# Editing an antibody Fv against a bacterial DUF4248 protein

The starting design is an antibody Fv that sits across two helical stretches of a bacterial DUF4248 domain-containing protein.

Target: MEIEPRSYGKSELAMLYFPKSDPSAALKRLNRWIDNISELKLCLEECHTKKAAKYWSRKQVILITYYLGEP

Starting design: VH: QITLKESGPTLVKPTQTLTLTCSFSGFSMSDNRIAVGWIRQPPGKALEWLALILWDDLAFHTTSLKTRLTISKDTSKNQVVLTMTNMDPVDTATYYCARTNPRTSGSMAAFDIWGQGTTVTVSS VL: ELVLTQPPSVSAAPGQKVTISCSGSSSNIGRFDVSWYQQLPGTAPKLLIYDSNKRASGIPDRFSGSKSGTSATLGITGLQTGDEADYYCGTFDSSLQAVVFGGGTELTVL

Predicted complex (target, then binder):
Amino acid sequence: MEIEPRSYGKSELAMLYFPKSDPSAALKRLNRWIDNISELKLCLEECHTKKAAKYWSRKQVILITYYLGEP
Amino acid sequence: QITLKESGPTLVKPTQTLTLTCSFSGFSMSDNRIAVGWIRQPPGKALEWLALILWDDLAFHTTSLKTRLTISKDTSKNQVVLTMTNMDPVDTATYYCARTNPRTSGSMAAFDIWGQGTTVTVSS
Amino acid sequence: ELVLTQPPSVSAAPGQKVTISCSGSSSNIGRFDVSWYQQLPGTAPKLLIYDSNKRASGIPDRFSGSKSGTSATLGITGLQTGDEADYYCGTFDSSLQAVVFGGGTELTVL
């Protein structure tokens, strides 16, 4: 499945990677995958100046799909 | 077989703009989600990373040259282009393009395939 | 300037082993994995090691990598005259938001 390079809700993107999980479980799992790639995690933090935003920006989605691949 | 090849002028004058093209085959940046970067090496000196571009045009540049560098891609031609403004004799180097595969972790510093390089001399 | 420090040169006899160090900081090697490259005279660099300790495709197991703290090490055993080359470490640096290379190490096999 190809990810459109646009902004996504964090749970929305996680559900594309883990469609059989509920949104909270999918998000926890996606965050665990991201946390295992220090370069990805750092680049995502640099794109994001606000705390607790519920969305990944277009740039962050590009980085996530670059490091993790398509769902 | 995966290949990358650099092309462009071998001699430029000080203050001119350098444009280098990396032509590649054996992979698609979009389909394989590959990044392509540029590294240079002055004669007898160390490697210096310049810039990197992802399949969807997200780009990174070395801080010291950021205002002089532009990196772009032309997906219809399997090409990545580096433009460097205001060339100076200290920019004389062999310029390499190389790809990374970020799905191997550690990622943006792991260039697995390199071009053969092109030597650019900046002189009056 | 140079963010990663390597010895300028090392040497050893055929059949022996050598190590090449790469010293960095908490903003680079302390956080990110290290790659190593071999550059034979007159050629482009070739990836030897990625993820600090994994060999690239086609690299013999006499090449090895490791890191500890803010330093990384390339090990080469069973030295051959064909191993005479320059060797570079590379990694990401969080302060610079950039890839950085070491200054290179010239290996001579005597």
């Amino acid at each position: 499945m190809e990810i459109e390079p646009r902004s996504y809700g964090k749970s929305e993107l996680a559900m594309l990677y883990f469609p059989k999980s509920d949104p909270s479980a999918a998000l926890k799992r996606l965050n665990r995958w991201i946390d295992n790639i220090s370069e990805l995690k750092l680049c995502l933090e640099e794109c994001h100046t606000k705390k607790a935003a519920k969305y990944w920006s277009r740039k962050q989605v590009i980085l996530i799909t670059y490091y993790l691949g398509e769902p | 077989q995966i290949t990358l090849k650099e092309s462009g002028p071998t001699l430029v004058k000080p203050t001119q703009t350098l444009t280098l093209t990396c032509s590649f085959s054996g992979f698609s940046m979009s389909d394989n989600r590959i990044a392509v970067g540029w590294i240079r090496q002055p004669p007898g000196k160390a490697l210096e990373w310049l810039a990197l571009i992802l399949w969807d045009d997200l780009a990174f540049h070395t801080t010291s040259l950021k205002t002089r560098l532009t990196i772009s891609k032309d997906t219809s031609k399997n090409q990545v282009v580096l433009t460097m403004t205001n060339m100076d004799p200290v920019d004389t180097a062999t310029y390499y393009c190389a790809r990374t595969n970020p799905r191997t972790s550690g990622s943006m510093a792991a260039f697995d395939i390199w071009g053969q390089g092109t030597t650019v001399t900046v002189s009056s | 300037e140079l963010v990663l420090t390597q010895p300028p040169s090392v040497s050893a006899a055929p059949g022996q082993k050598v190590t090449i160090s790469c010293s960095g900081s908490s903003s680079n090697i302390g956080r990110f994995d290290v790659s190593w490259y071999q550059q034979l005279p007159g050629t482009a660099p070739k990836l030897l090691i990625y993820d600090s300790n994994k060999r690239a495709s086609g690299i013999p197991d006499r090449f090895s990598g490791s890191k500890s703290g803010t330093s990384a090490t390339l090990g080469i055993t069973g030295l051959q005259t064909g191993d005479e080359a320059d060797y570079y470490c590379g990694t990401f640096d969080s302060s610079l938001q950039a890839v950085v290379f070491g200054g290179g190490t010239e290996l001579t096999v005597l």

All structures and binding effects here come from computation rather than measurement. Numbering is sequential along each chain, and binder residues are marked heavy or light.

The heavy chain covers the target helix bearing I62, T65, Y66 and Y67, with heavy A35, L54 and P102 gathered around target Y66. The light chain lies along target S38, E39, L42 and E46, and CDR-H3 also reaches E39. This design is the initial template, meaning the best so far, on which edits are made.

## CDR-H3 and the surroundings of target Y66

The heavy R103D design will presumably bind far more weakly than the template. The arginine only grazes target T65, Y66, Y67 and G69, yet with aspartate the complex cannot be placed reliably. A negative charge may be unwelcome at the helix's C-terminal end, near target E70.

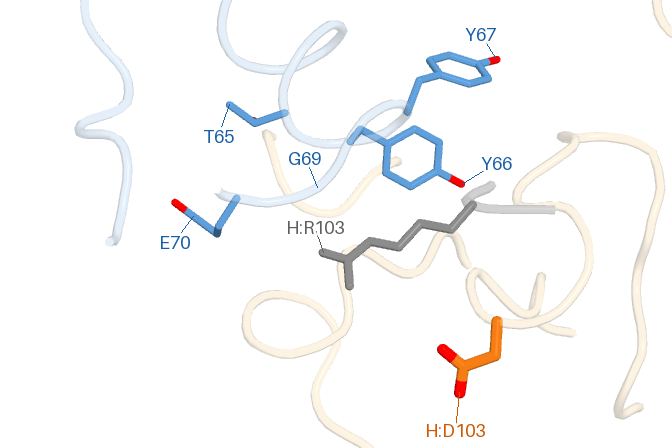
Heavy R103D laid onto the template's pose, with the old side chain gray, the new one orange, and target T65, Y66, Y67, G69 and E70 blue. Throughout, dashed lines are the polar contacts of just the one model drawn; the text goes by what most predictions agree on, which may be fewer bonds.

Following heavy M108V, the complex shows severely impaired predicted binding. Methionine rests on target Y67 while its backbone hydrogen-bonds to target E39. The valine design has no dependable pose; a short, branched side chain may fail to reach the ring.

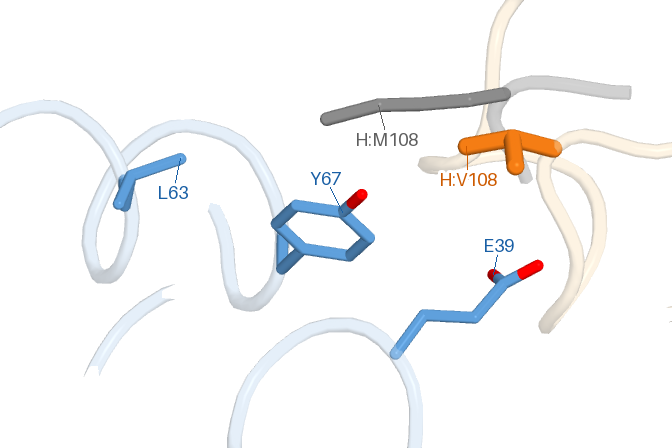
Heavy M108V beside target E39, L63 and Y67.

For heavy M108R, computed affinity drops sharply relative to the template. Arginine has the length to reach target Y67, but no convincing arrangement emerges. Taken with valine, this suggests a need for both reach and nonpolar character.

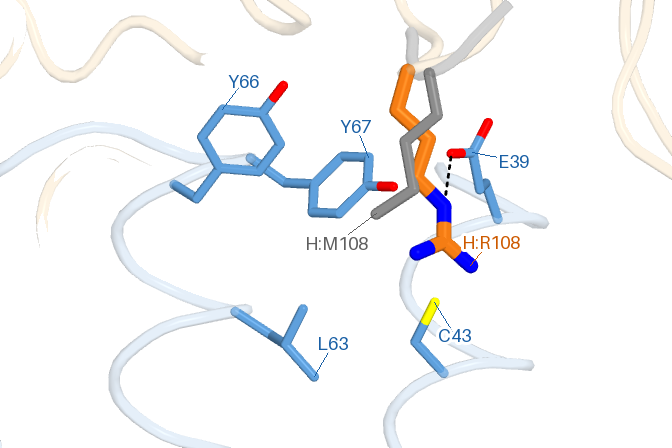
Heavy M108R among target E39, C43, L63, Y66 and Y67.

Heavy T100F with light S94N, versus the template: a large predicted advantage to the template. The threonine skims target Y66 and the serine touches target L42. Phenylalanine may crowd the tyrosine, but the new pose is uncertain and the edits cannot be separated.

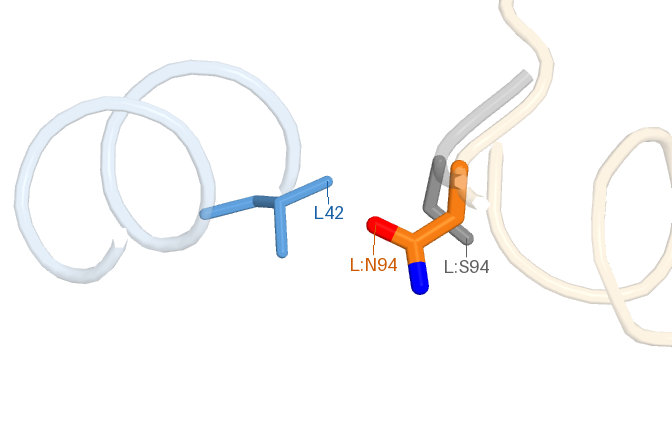
Light S94N laid onto the template's pose, next to target L42.

With heavy A35Y in place, binding is expected to be far weaker than the template's. Alanine's methyl group sits against target Y66, where a bulky ring probably fits poorly. The design finds no clear way to dock.

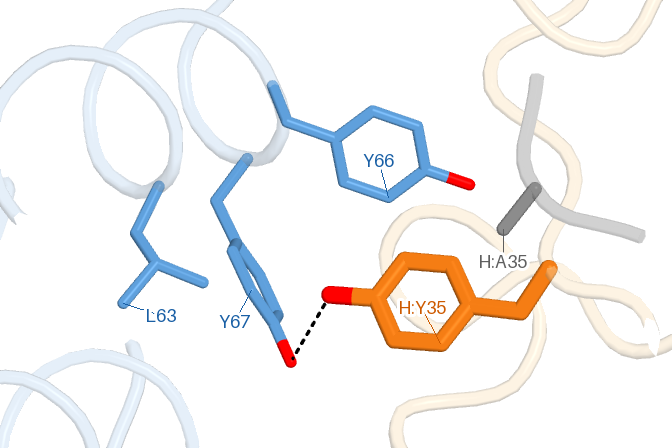
Heavy A35Y facing target L63, Y66 and Y67.

The heavy L54G design is predicted to bind much more weakly than the template. Leucine in CDR-H2 supplies a nonpolar surface for target Y66. Glycine removes that surface and may loosen the loop, though the resulting pose is too uncertain to read.

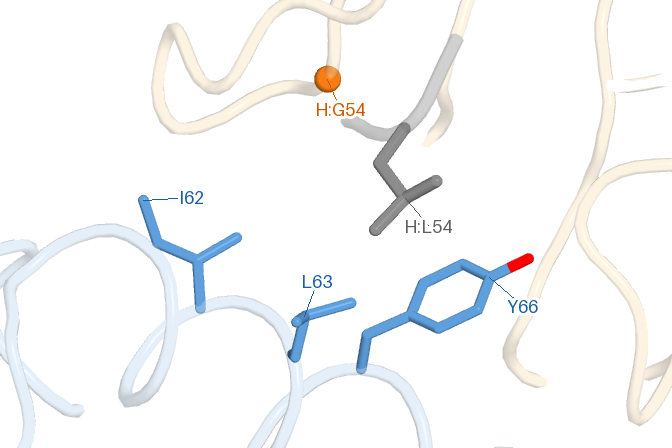
Heavy L54G near target I62, L63 and Y66.

## Heavy-chain loops around target T65

Following heavy W55Y, modelled binding is essentially unchanged. Tryptophan brushes target I62, T65 and Y66; tyrosine lies against I62 and Y66 and hydrogen-bonds to T65 and the I62 backbone. Those bonds may only repay the cost of taking a hydroxyl out of water. The template keeps tryptophan.

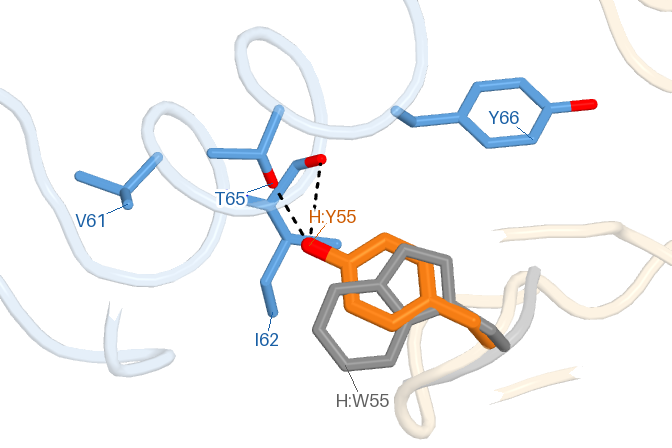
Heavy W55Y alongside target V61, I62, T65 and Y66.

For heavy R33H with heavy W55F, predicted affinity falls relative to the template. The arginine hydrogen-bonds to target T65 and forms a salt bridge with target E70, which a shorter, mostly neutral histidine is unlikely to reproduce. Without a trustworthy pose, the smaller ring at heavy 55 remains a possible cause too.

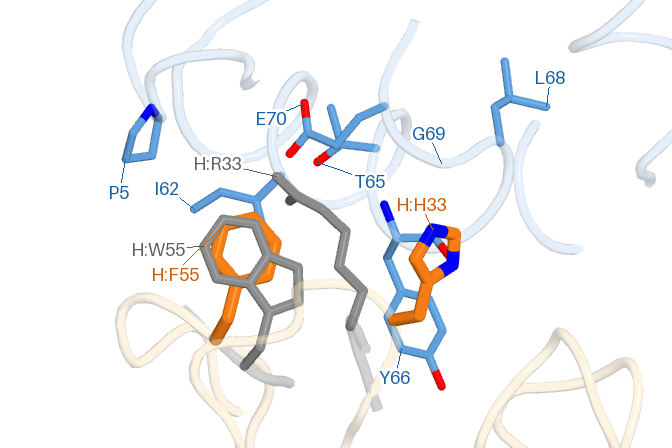
Heavy R33H and W55F with target P5, I62, T65, Y66 and E70.

## The light-chain edge and the heavy-chain core

Light F32L versus the template: the predicted advantage goes to the new design. Phenylalanine in CDR-L1 meets target S38 and E39; leucine keeps both and adds target L42, plausibly fitting the helix better than a flat ring. Light F92 shifts from target L42 to C43, and heavy W55 settles against target Y66. This design becomes the template.

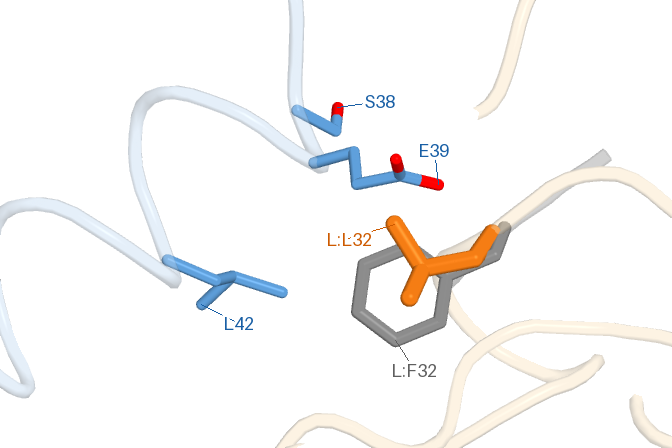
Light F32L beside target S38, E39 and L42.

With heavy R103K and light L32N in place, computed binding is weaker than the template's. In this template the arginine hydrogen-bonds to the target Y66 backbone and lies along Y67, L68 and G69, whereas lysine holds no lasting contact. Asparagine keeps target E39 but gives up S38 and L42. Either loss could account for the decline.

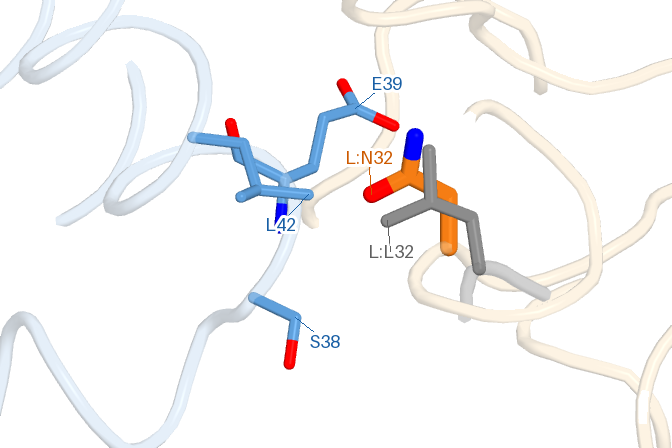
Light L32N facing target S38, E39 and L42.

The design combining heavy L58K and heavy R103K will presumably bind far more weakly than the template. Leucine covers target K59, I62 and L63, so lysine would bring charge onto a largely nonpolar patch beside another lysine. Arginine's hold on the helix end may also go, but no reliable pose is available to check either idea.

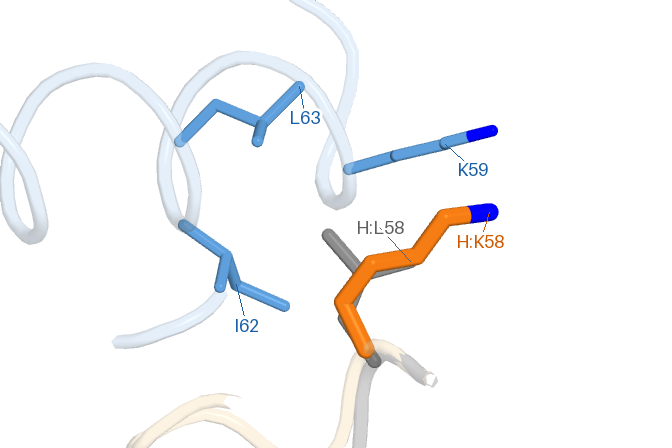
Heavy L58K laid onto the template's pose, by target K59, I62 and L63.

Following heavy A35F, the complex shows impaired predicted binding. Phenylalanine touches target Y66 as alanine does, and heavy R33 and R103 gain contacts there. However, heavy D56 loses target P5 and its salt bridge to R58, and heavy T100 loses a backbone hydrogen bond to target Y66. As with tyrosine, bulk here seems to disturb the surrounding fit.

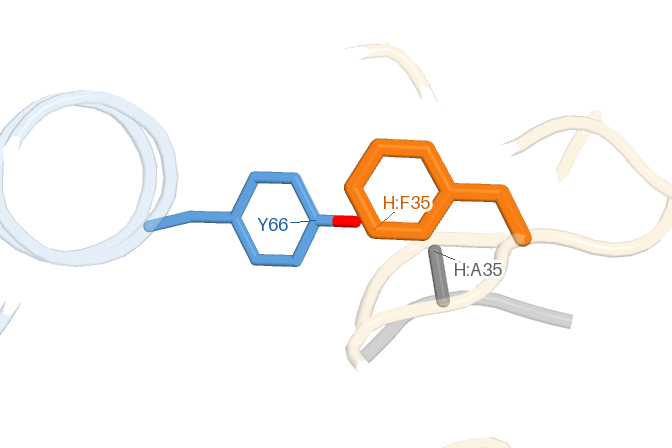
Heavy A35F against target Y66.

For light S94K, expected affinity decreases relative to the template. Lysine retains serine's contact with target L42 and adds a salt bridge to E46, while heavy W55 and T100 lose contacts with target Y66. An ion pair at the edge apparently does not make up for a looser center.

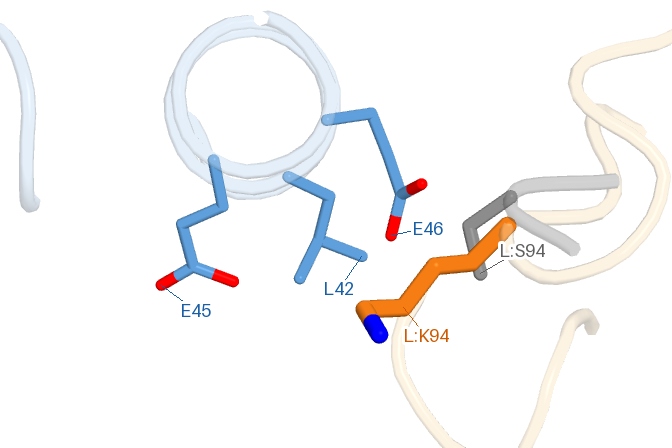
Light S94K near target L42, E45 and E46.

## The target loops flanking the helices

Heavy G106N versus the template: a large predicted advantage to the new design. Glycine has no persistent partner, whereas asparagine reaches target I37. Heavy R103 gains a hydrogen bond to the target Y67 backbone, although it and heavy P102 stop packing against that residue, and heavy T100 loses its backbone bond to target Y66. Covering I37 may help, but these mixed changes do not fully explain so large a gain. The edit joins the template.

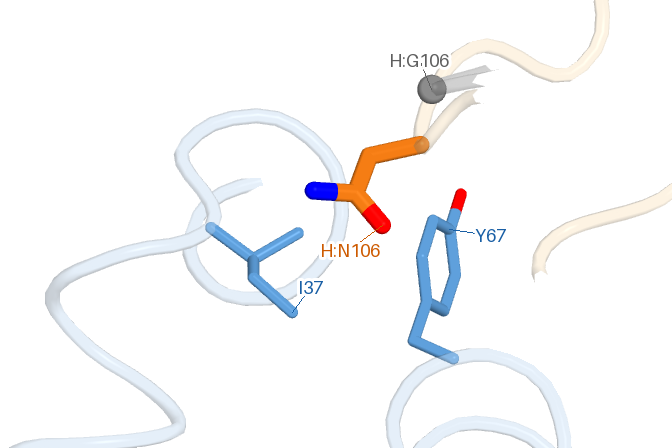
Heavy G106N with target I37 and Y67.

With heavy N32V and heavy D56G in place, modelled binding is stronger than the template's. Valine meets target T65, G69 and E70, where asparagine has no stable contact. Glycine trades aspartate's packing against target P5 and I62, and its salt bridge with R58, for a backbone hydrogen bond to R58. Heavy W55 leaves target Y66 and reaches I3 and E4, while heavy R33 loses its salt bridge to target E70. New packing may outweigh the lost ion pairs, though neither edit can be credited alone. Both enter the template.

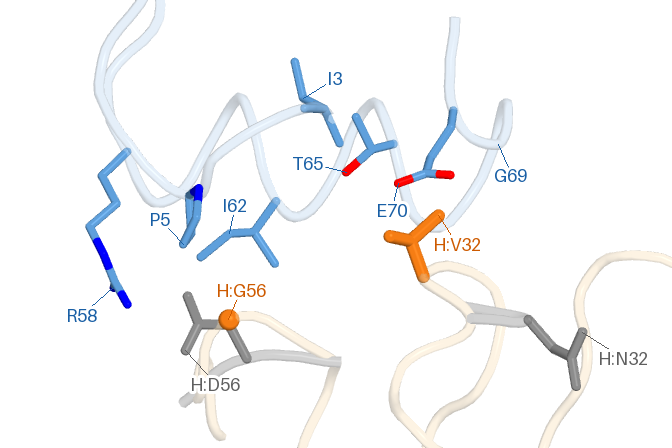
Heavy N32V and D56G among target I3, P5, R58, I62, T65, G69 and E70.

The design with heavy R33Q and heavy P102R is expected to bind about on par with the template. Glutamine keeps the contact with target G69 and hydrogen-bonds to the Y66 and Y67 backbone. The new arginine touches both tyrosines, as proline does, and also bonds to the Y67 backbone. Heavy A35 and T100 lose target Y66, and heavy W55 loses its bond to target T65, perhaps cancelling the gains. Neither edit is kept.

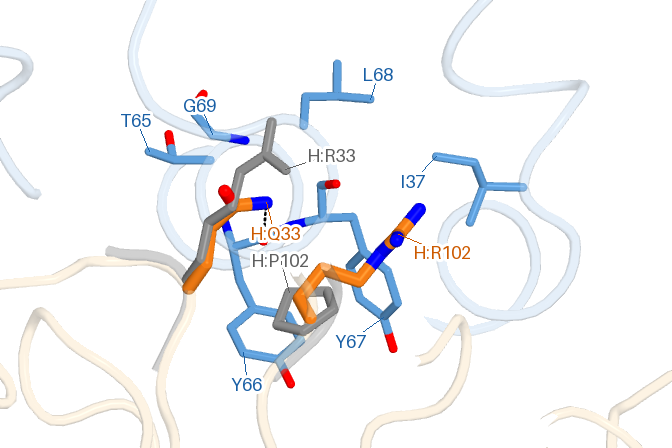
Heavy R33Q and P102R around target I37, T65, Y66, Y67, L68 and G69.

## The whole interface

The best design carries light F32L and heavy N32V, D56G and G106N. It is predicted to bind far better than the start, and its interface is modelled with confidence.

Best design: VH: QITLKESGPTLVKPTQTLTLTCSFSGFSMSDVRIAVGWIRQPPGKALEWLALILWGDLAFHTTSLKTRLTISKDTSKNQVVLTMTNMDPVDTATYYCARTNPRTSNSMAAFDIWGQGTTVTVSS VL: ELVLTQPPSVSAAPGQKVTISCSGSSSNIGRLDVSWYQQLPGTAPKLLIYDSNKRASGIPDRFSGSKSGTSATLGITGLQTGDEADYYCGTFDSSLQAVVFGGGTELTVL

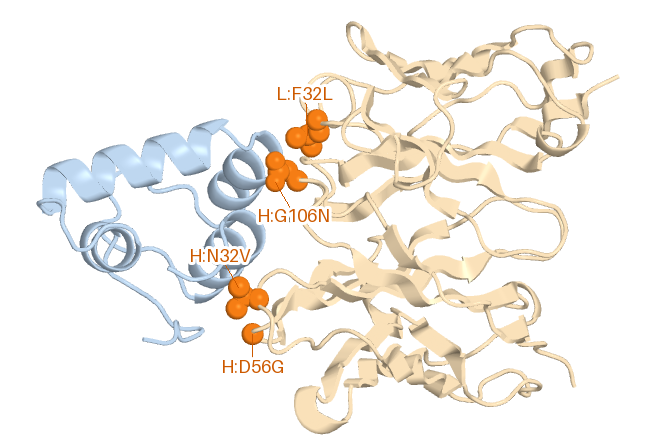
The whole final complex, with the target pale blue, the binder pale orange and side chains that differ from the start as orange spheres.

The predictions favor a snug, nonpolar surround for target Y66 and Y67: small alanine at heavy 35, leucine at heavy 54 and flexible methionine at heavy 108. Along target I62, L63 and T65, they support leucine at heavy 58 and either tryptophan or tyrosine at heavy 55. Arginine remains preferred at heavy 103, although it has no steady contact in the final model.

Around that core, they favor leucine at light 32 against target L42, asparagine at heavy 106 against target I37, and valine at heavy 32 paired with glycine at heavy 56. They disfavor aromatic bulk at heavy 35, removing the side chain at heavy 54, an acid at heavy 103, and a short or charged residue at heavy 108. Extra hydrogen bonds or salt bridges bring no predicted benefit by themselves, so the fit around target Y66 and Y67 comes first.